Engineer: The target is a bacterial cyclic nucleotide-binding domain-containing protein. Our minibinder covers a long helical face, where nonpolar side chains mix with charged ones, along with nearby loops and strands.

The target sequence is: MIDKNILKDLAYFKDLTDEQIGKIAEIANERSVSKGEYITKQGETATALYIVISGRVAVEIDLPRGRKIAIDFVEKGGFFGWSALVSPHVLTASCLSPDNTDLAELPQGPLRALLAADDTLRAAIMEMLAHLIANRLSDTRLQLSYLLGWD

The starting binder, 67 residues forming two helices, is: EEEEEEEEESEEEEDKKEIKRQFYRILEVSGPIFREYEKVYGPDAYTELGRYFFEEYEAAKEFLEQL

Structure prediction before any mutation:
Amino acid sequence: MIDKNILKDLAYFKDLTDEQIGKIAEIANERSVSKGEYITKQGETATALYIVISGRVAVEIDLPRGRKIAIDFVEKGGFFGWSALVSPHVLTASCLSPDNTDLAELPQGPLRALLAADDTLRAAIMEMLAHLIANRLSDTRLQLSYLLGWD
Amino acid sequence: EEEEEEEEESEEEEDKKEIKRQFYRILEVSGPIFREYEKVYGPDAYTELGRYFFEEYEAAKEFLEQL
């Protein structure tokens, strides 16, 4: 459980009711991550959905010969780890904390139970995720085109 | 010199293949999430957000086909 006021100030949460924010806050854990630490690693089971409260997160993929590239950055109010909601629940990218970062952690089990029980909240969360995923696809395509010189 | 250019081109092709593979995985996750959204919103799913998602999804597919 976290203080729901932490969530109320996030842009994607402005259209949620106080009750909806409260339900999310009840299942959330606060997590602090030090500069240079990974929160999630590509190929691992997605155990939670994460929200950035402060700091930022780099989304990375592995390339051949031991290289890694950042395909996106997640800023305050952004989400990552949404493979927790999609079978087979395997992370498609690693997430690194390039700076000290505070997160809200929504464990997969409680989150899925909450969304199964509350259709209105599920719709609101899926709308947020649809927006964020569309933005992720756009940002990733742009980043990769720069890195590859695809034209 | 010629060996170095061929080696760099081979590494670029290897990188493109892996980037293509990784991005397809990201794309595969995005479809099901949007389908869950569509199930909940029904006819109202295809306003500005639905068009935006569809456009970005199709742009990602087009980009991957060019790699």

Analyst: All structures and outcomes here are computed predictions, with no measurements behind them. Each mutant is compared with the baseline, the best design so far.

Engineer: What do the binder substitutions E11K and E18N do together?

Analyst: Glu11 forms a salt bridge with target Arg65, and Glu18 rests against target Pro64. The mutant ranks worse and is dropped. It has no reliable predicted placement. Lysine may repel Arg65, but the two effects cannot be separated.

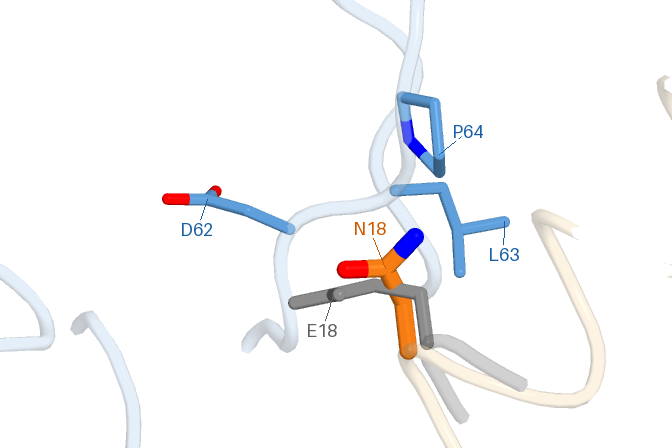
E18N beside target Asp62, Leu63 and Pro64, with the old side chain gray, the new one orange and target residues blue. Only one of the repeated predictions is pictured each time, with dashes for its possible hydrogen bonds; the text follows the consensus of the predictions, so the two can differ.

Engineer: What about I19K?

Analyst: Ile19 sits among target Leu63, Leu144 and Leu148. Predicted affinity falls, and the binding arrangement becomes uncertain. Burying a charge among leucines is probably costly.

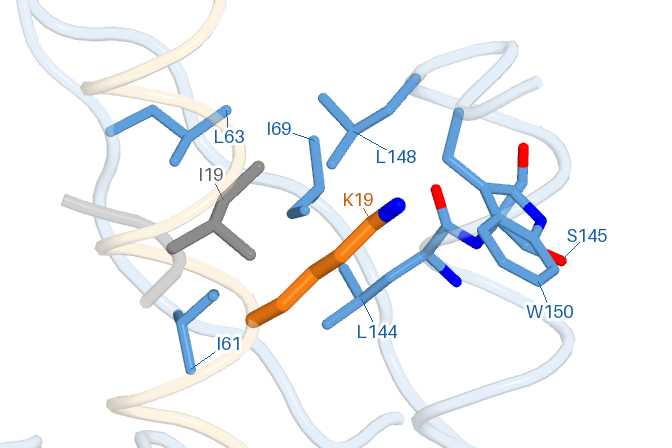
I19K overlaid on the earlier design's pose, near target Leu63, Leu144 and Leu148.

Engineer: And E36L?

Analyst: Glu36 lies against target Met126. The substitution is predicted to be neutral, so the baseline stays. Leucine touches the same methionine, and other contacts come and go. A more hydrophobic side chain seems to add little here.

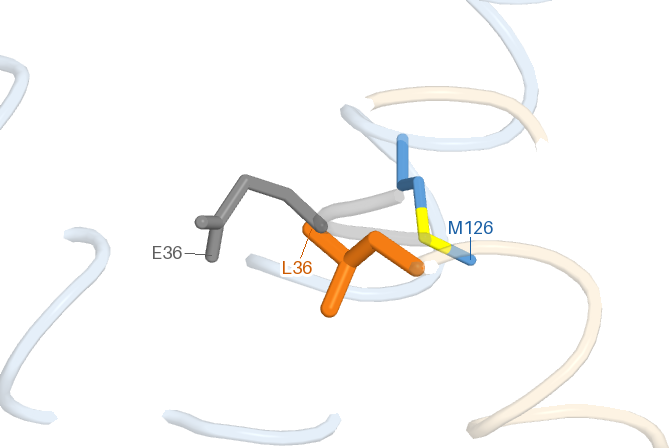
E36L next to target Met126.

Engineer: How does K16I fare?

Analyst: Lys16 only grazes target Leu148. Predicted affinity rises sharply, and this mutant becomes the baseline. Isoleucine nestles against target Leu147 and Leu148, and neighboring contacts rearrange, with binder Glu18 replacing Gln22 as the hydrogen-bond partner of target Gln42. A branched hydrocarbon probably covers the two leucines better than a flexible, charged lysine can.

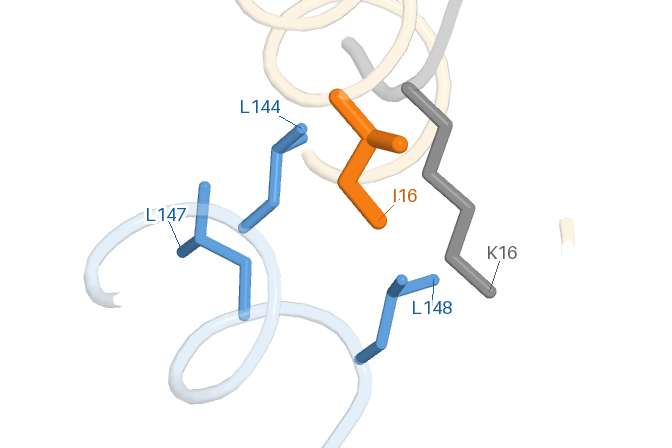
K16I with target Leu144, Leu147 and Leu148.

Engineer: With Ile16 in place, what does Q66D do?

Analyst: Gln66 leans on target Trp150. This ranks worse. Aspartate still touches the tryptophan, so the contacts offer little explanation. A short, negative side chain may be a poorer neighbor for the ring.

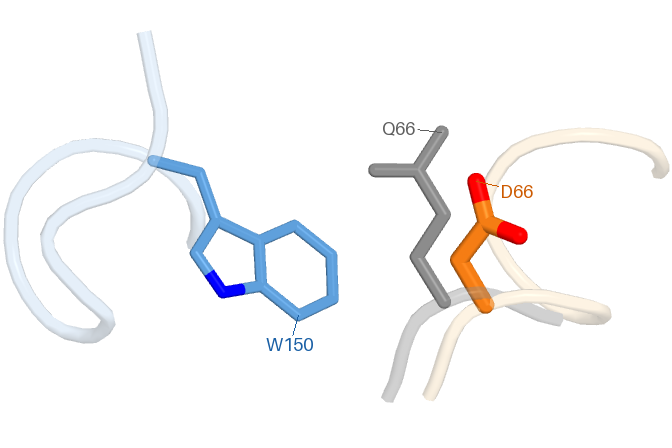
Q66D beside target Trp150.

Engineer: What about V29N with E56M?

Analyst: Val29 contacts target Trp82 and Val86, while Glu56 touches target Ala134 and forms a salt bridge with Arg141. The pair is predicted to be strongly deleterious, and no dependable complex emerges. It puts a polar group on a nonpolar patch and removes a charge pair, and either could matter.

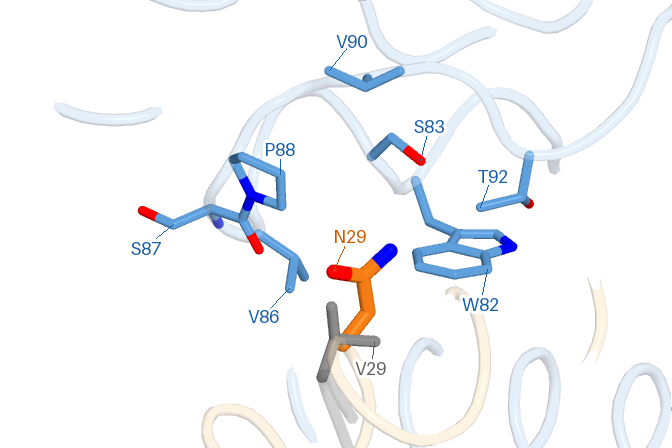
V29N near target Trp82, Val86 and Thr92.

Engineer: And I19L?

Analyst: In this baseline, Ile19 meets target Ile61, Leu63 and Leu144. Predicted affinity falls. Leucine keeps Ile61 and Leu144 but trades Leu63 for target Thr140 and Gln143. The two side chains match in size and are both nonpolar, so shape is the likely cause.

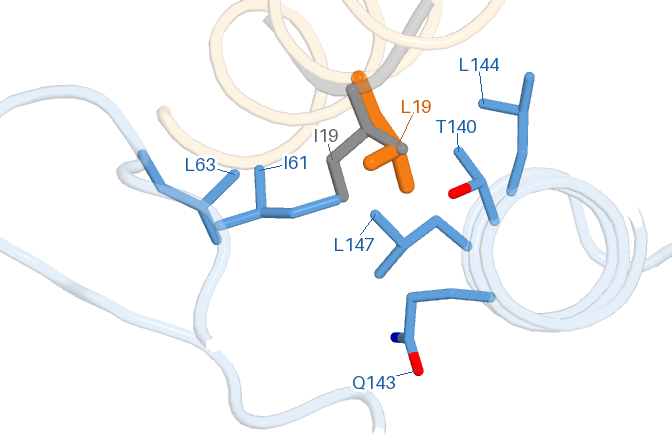
I19L among target Ile61, Leu63, Thr140, Gln143 and Leu144.

Engineer: What happens with Y52G and F53L?

Analyst: Tyr52 covers target His131 and Ala134 and hydrogen-bonds to Asn135. Phe53 lies over target Ala130, Ile133 and Ala134. The mutant ranks far worse. Glycine makes no lasting contact, and leucine misses Ile133. Lost aromatic packing probably hurts, and glycine may loosen the helix, but each substitution's share is unknown.

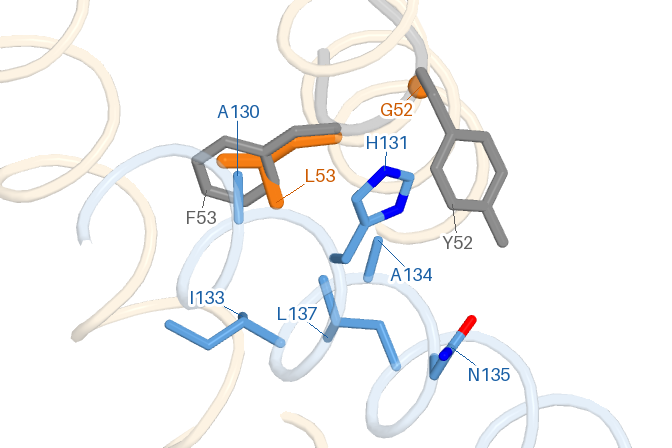
Y52G and F53L facing target Ala130, His131, Ile133, Ala134 and Asn135.

Engineer: What does E56K do?

Analyst: Glu56 pairs with target Arg141 and touches Ala134. The substitution is predicted to be deleterious. Lysine still reaches Ala134 but brings a positive charge close to Arg141, probably turning attraction into repulsion. Binder Thr47 also loses its hydrogen bond to target Glu127.

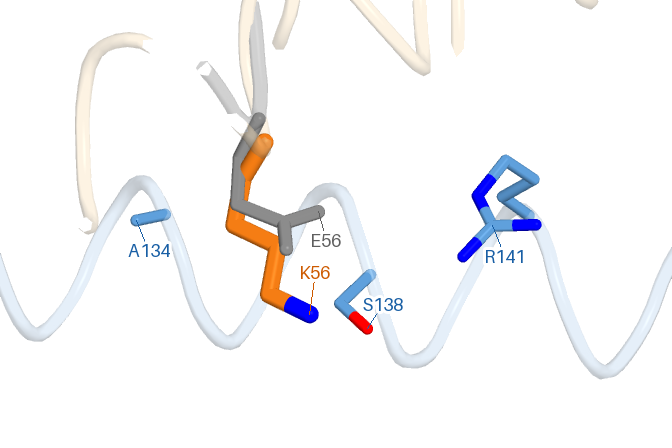
E56K with target Ala134, Ser138 and Arg141.

Engineer: And V29N alone?

Analyst: Val29 tucks against target Trp82 and Val86. Predicted affinity falls steeply, and the binder cannot be placed with confidence. So this substitution is enough for a large loss without E56M. The amide probably sheds water without finding replacement hydrogen bonds.

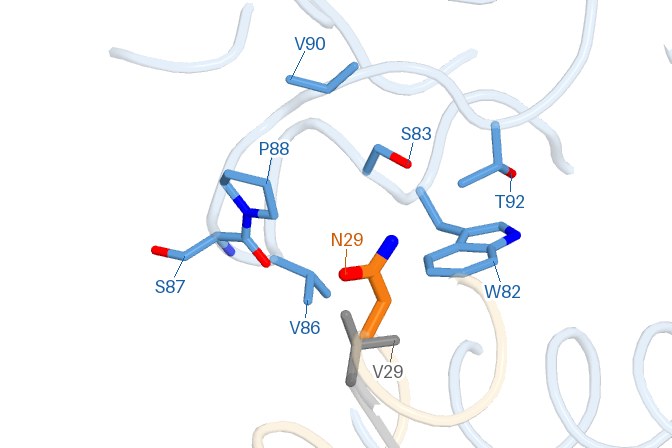
V29N beside target Trp82, Ser83 and Val86.

Engineer: How about R21P with G50S?

Analyst: Arg21 has no persistent target partner, and Gly50 just brushes target Glu127. This mutant ranks far worse. Neither new residue holds a target contact, though binder Ile16 loses target Leu147 amid other shifts. Proline lacks the backbone hydrogen that a helix needs and may distort the first helix, but serine could also contribute.

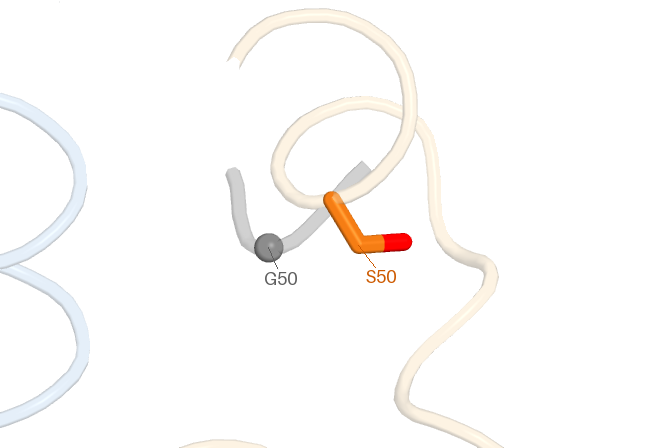
G50S, with no target residue near enough to draw.

Engineer: What about Q22R and V29T?

Analyst: Gln22 touches target Gln42, and Val29 sits on target Trp82 and Val86. Together the substitutions are predicted to be highly deleterious, leaving the binding geometry unresolved. Threonine resembles valine in shape but adds a hydroxyl, which would fit a dislike of polarity here. The bulky, charged arginine could equally be responsible.

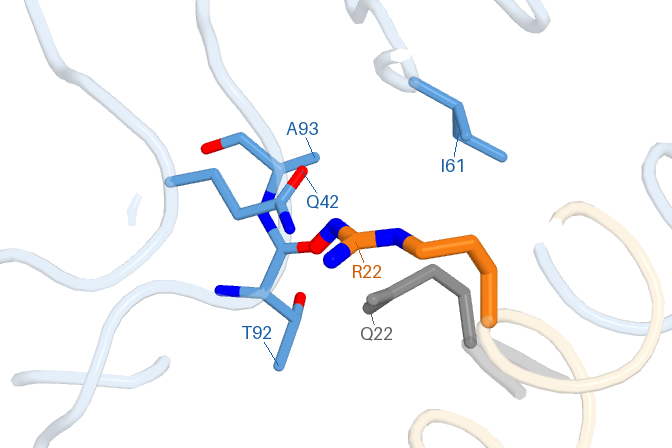
Q22R near target Gln42, Ile61 and Thr92.

Engineer: And Y37V?

Analyst: Tyr37 lies along target Met126 and Glu127, hydrogen-bonding to the latter. Predicted affinity falls a long way. Valine only skims target Ala130, apparently too short to replace the ring, and it has no hydroxyl for the hydrogen bond.

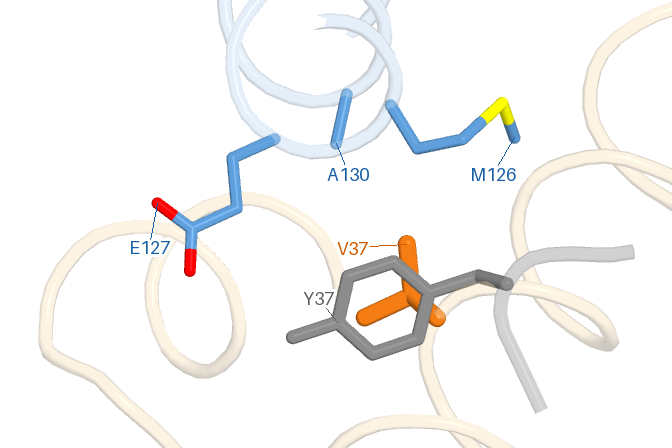
Y37V with target Met126, Glu127 and Ala130.

Engineer: What do I19M and Q66R do together?

Analyst: Ile19 contacts target Ile61, Leu63 and Leu144, and Gln66 contacts target Trp150. The mutant ranks better, so both substitutions join the baseline. Methionine keeps Ile61 and Leu63 and exchanges Leu144 for target Gln143 and Leu147, while arginine stays on Trp150. Flexible methionine may span this site better than isoleucine or leucine, and arginine may favor the aromatic ring, but neither can be credited alone.

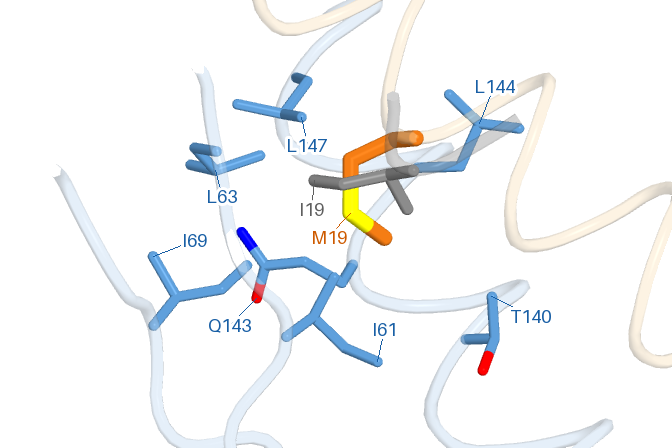
I19M among target Ile61, Leu63, Gln143 and Leu147.

Engineer: How do E1S and E12R fare?

Analyst: Neither glutamate consistently touches the target. Predicted affinity is about unchanged, and the baseline stands. Ser1 remains free, while Arg12 hydrogen-bonds to the backbone of target Leu147. That bond may gain little because water competes for it.

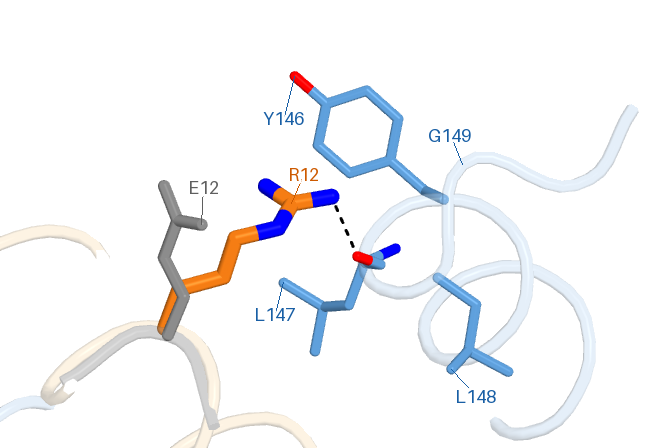
E12R near target Tyr146, Leu147 and Leu148.

Engineer: And E7A with E14Q?

Analyst: Glu7 has no regular target partner, while Glu14 touches target Pro64 and forms a salt bridge with Arg65. The pair is predicted to be neutral and is not kept. Ala7 gains no contact, and Gln14 retains Pro64 and hydrogen-bonds to Arg65, which may compensate for the lost charge pair.

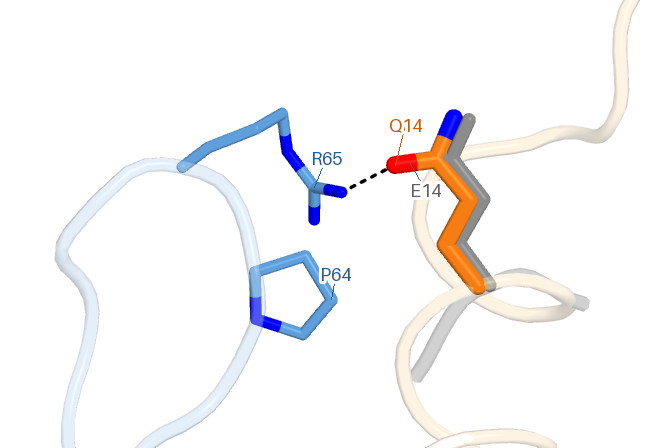
E14Q beside target Pro64 and Arg65.

Engineer: Which design is best overall?

Analyst: The one carrying K16I, I19M and Q66R, which ranks far better than the start and has a confidently predicted interface.

Its sequence is: EEEEEEEEESEEEEDIKEMKRQFYRILEVSGPIFREYEKVYGPDAYTELGRYFFEEYEAAKEFLERL

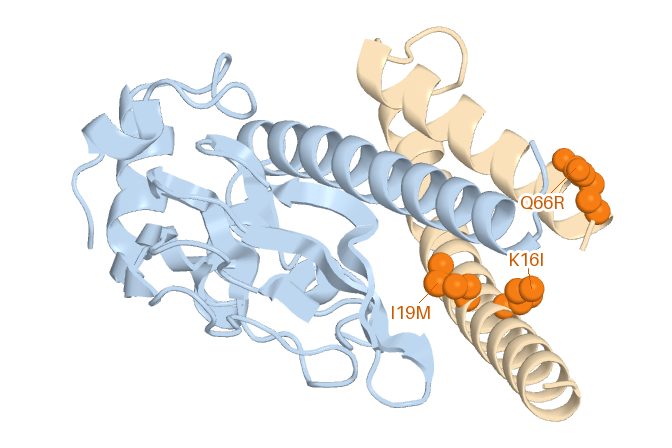
The whole final complex, with the target pale blue, the binder pale orange and the side chains from K16I, I19M and Q66R as orange spheres.

Engineer: So what does this target want from a binder?

Analyst: The predictions favor nonpolar side chains along the binder's first helix. The clearest cases are Ile16 on target Leu147 and Leu148, and Val29 on target Trp82 and Val86. Binder Met19, reaching from target Ile61 to Leu147, is favored in combination with Arg66 on target Trp150.

They also favor keeping the binder's aromatics: Tyr37 bonded to target Glu127, and Tyr52 and Phe53, judged only as a pair, around target Ala134. Position 56 suits an acid facing target Arg141. Binder Phe23, Ile26 and Phe63 also sit in the interface, but their importance is untested.

The predictions disfavor lysine or leucine at 19, asparagine at 29, valine at 37, lysine at 56 and aspartate at 66. Proline or glycine substitutions within the helices and a positive charge facing target Arg65 are suspect too, though that evidence comes only from double mutants.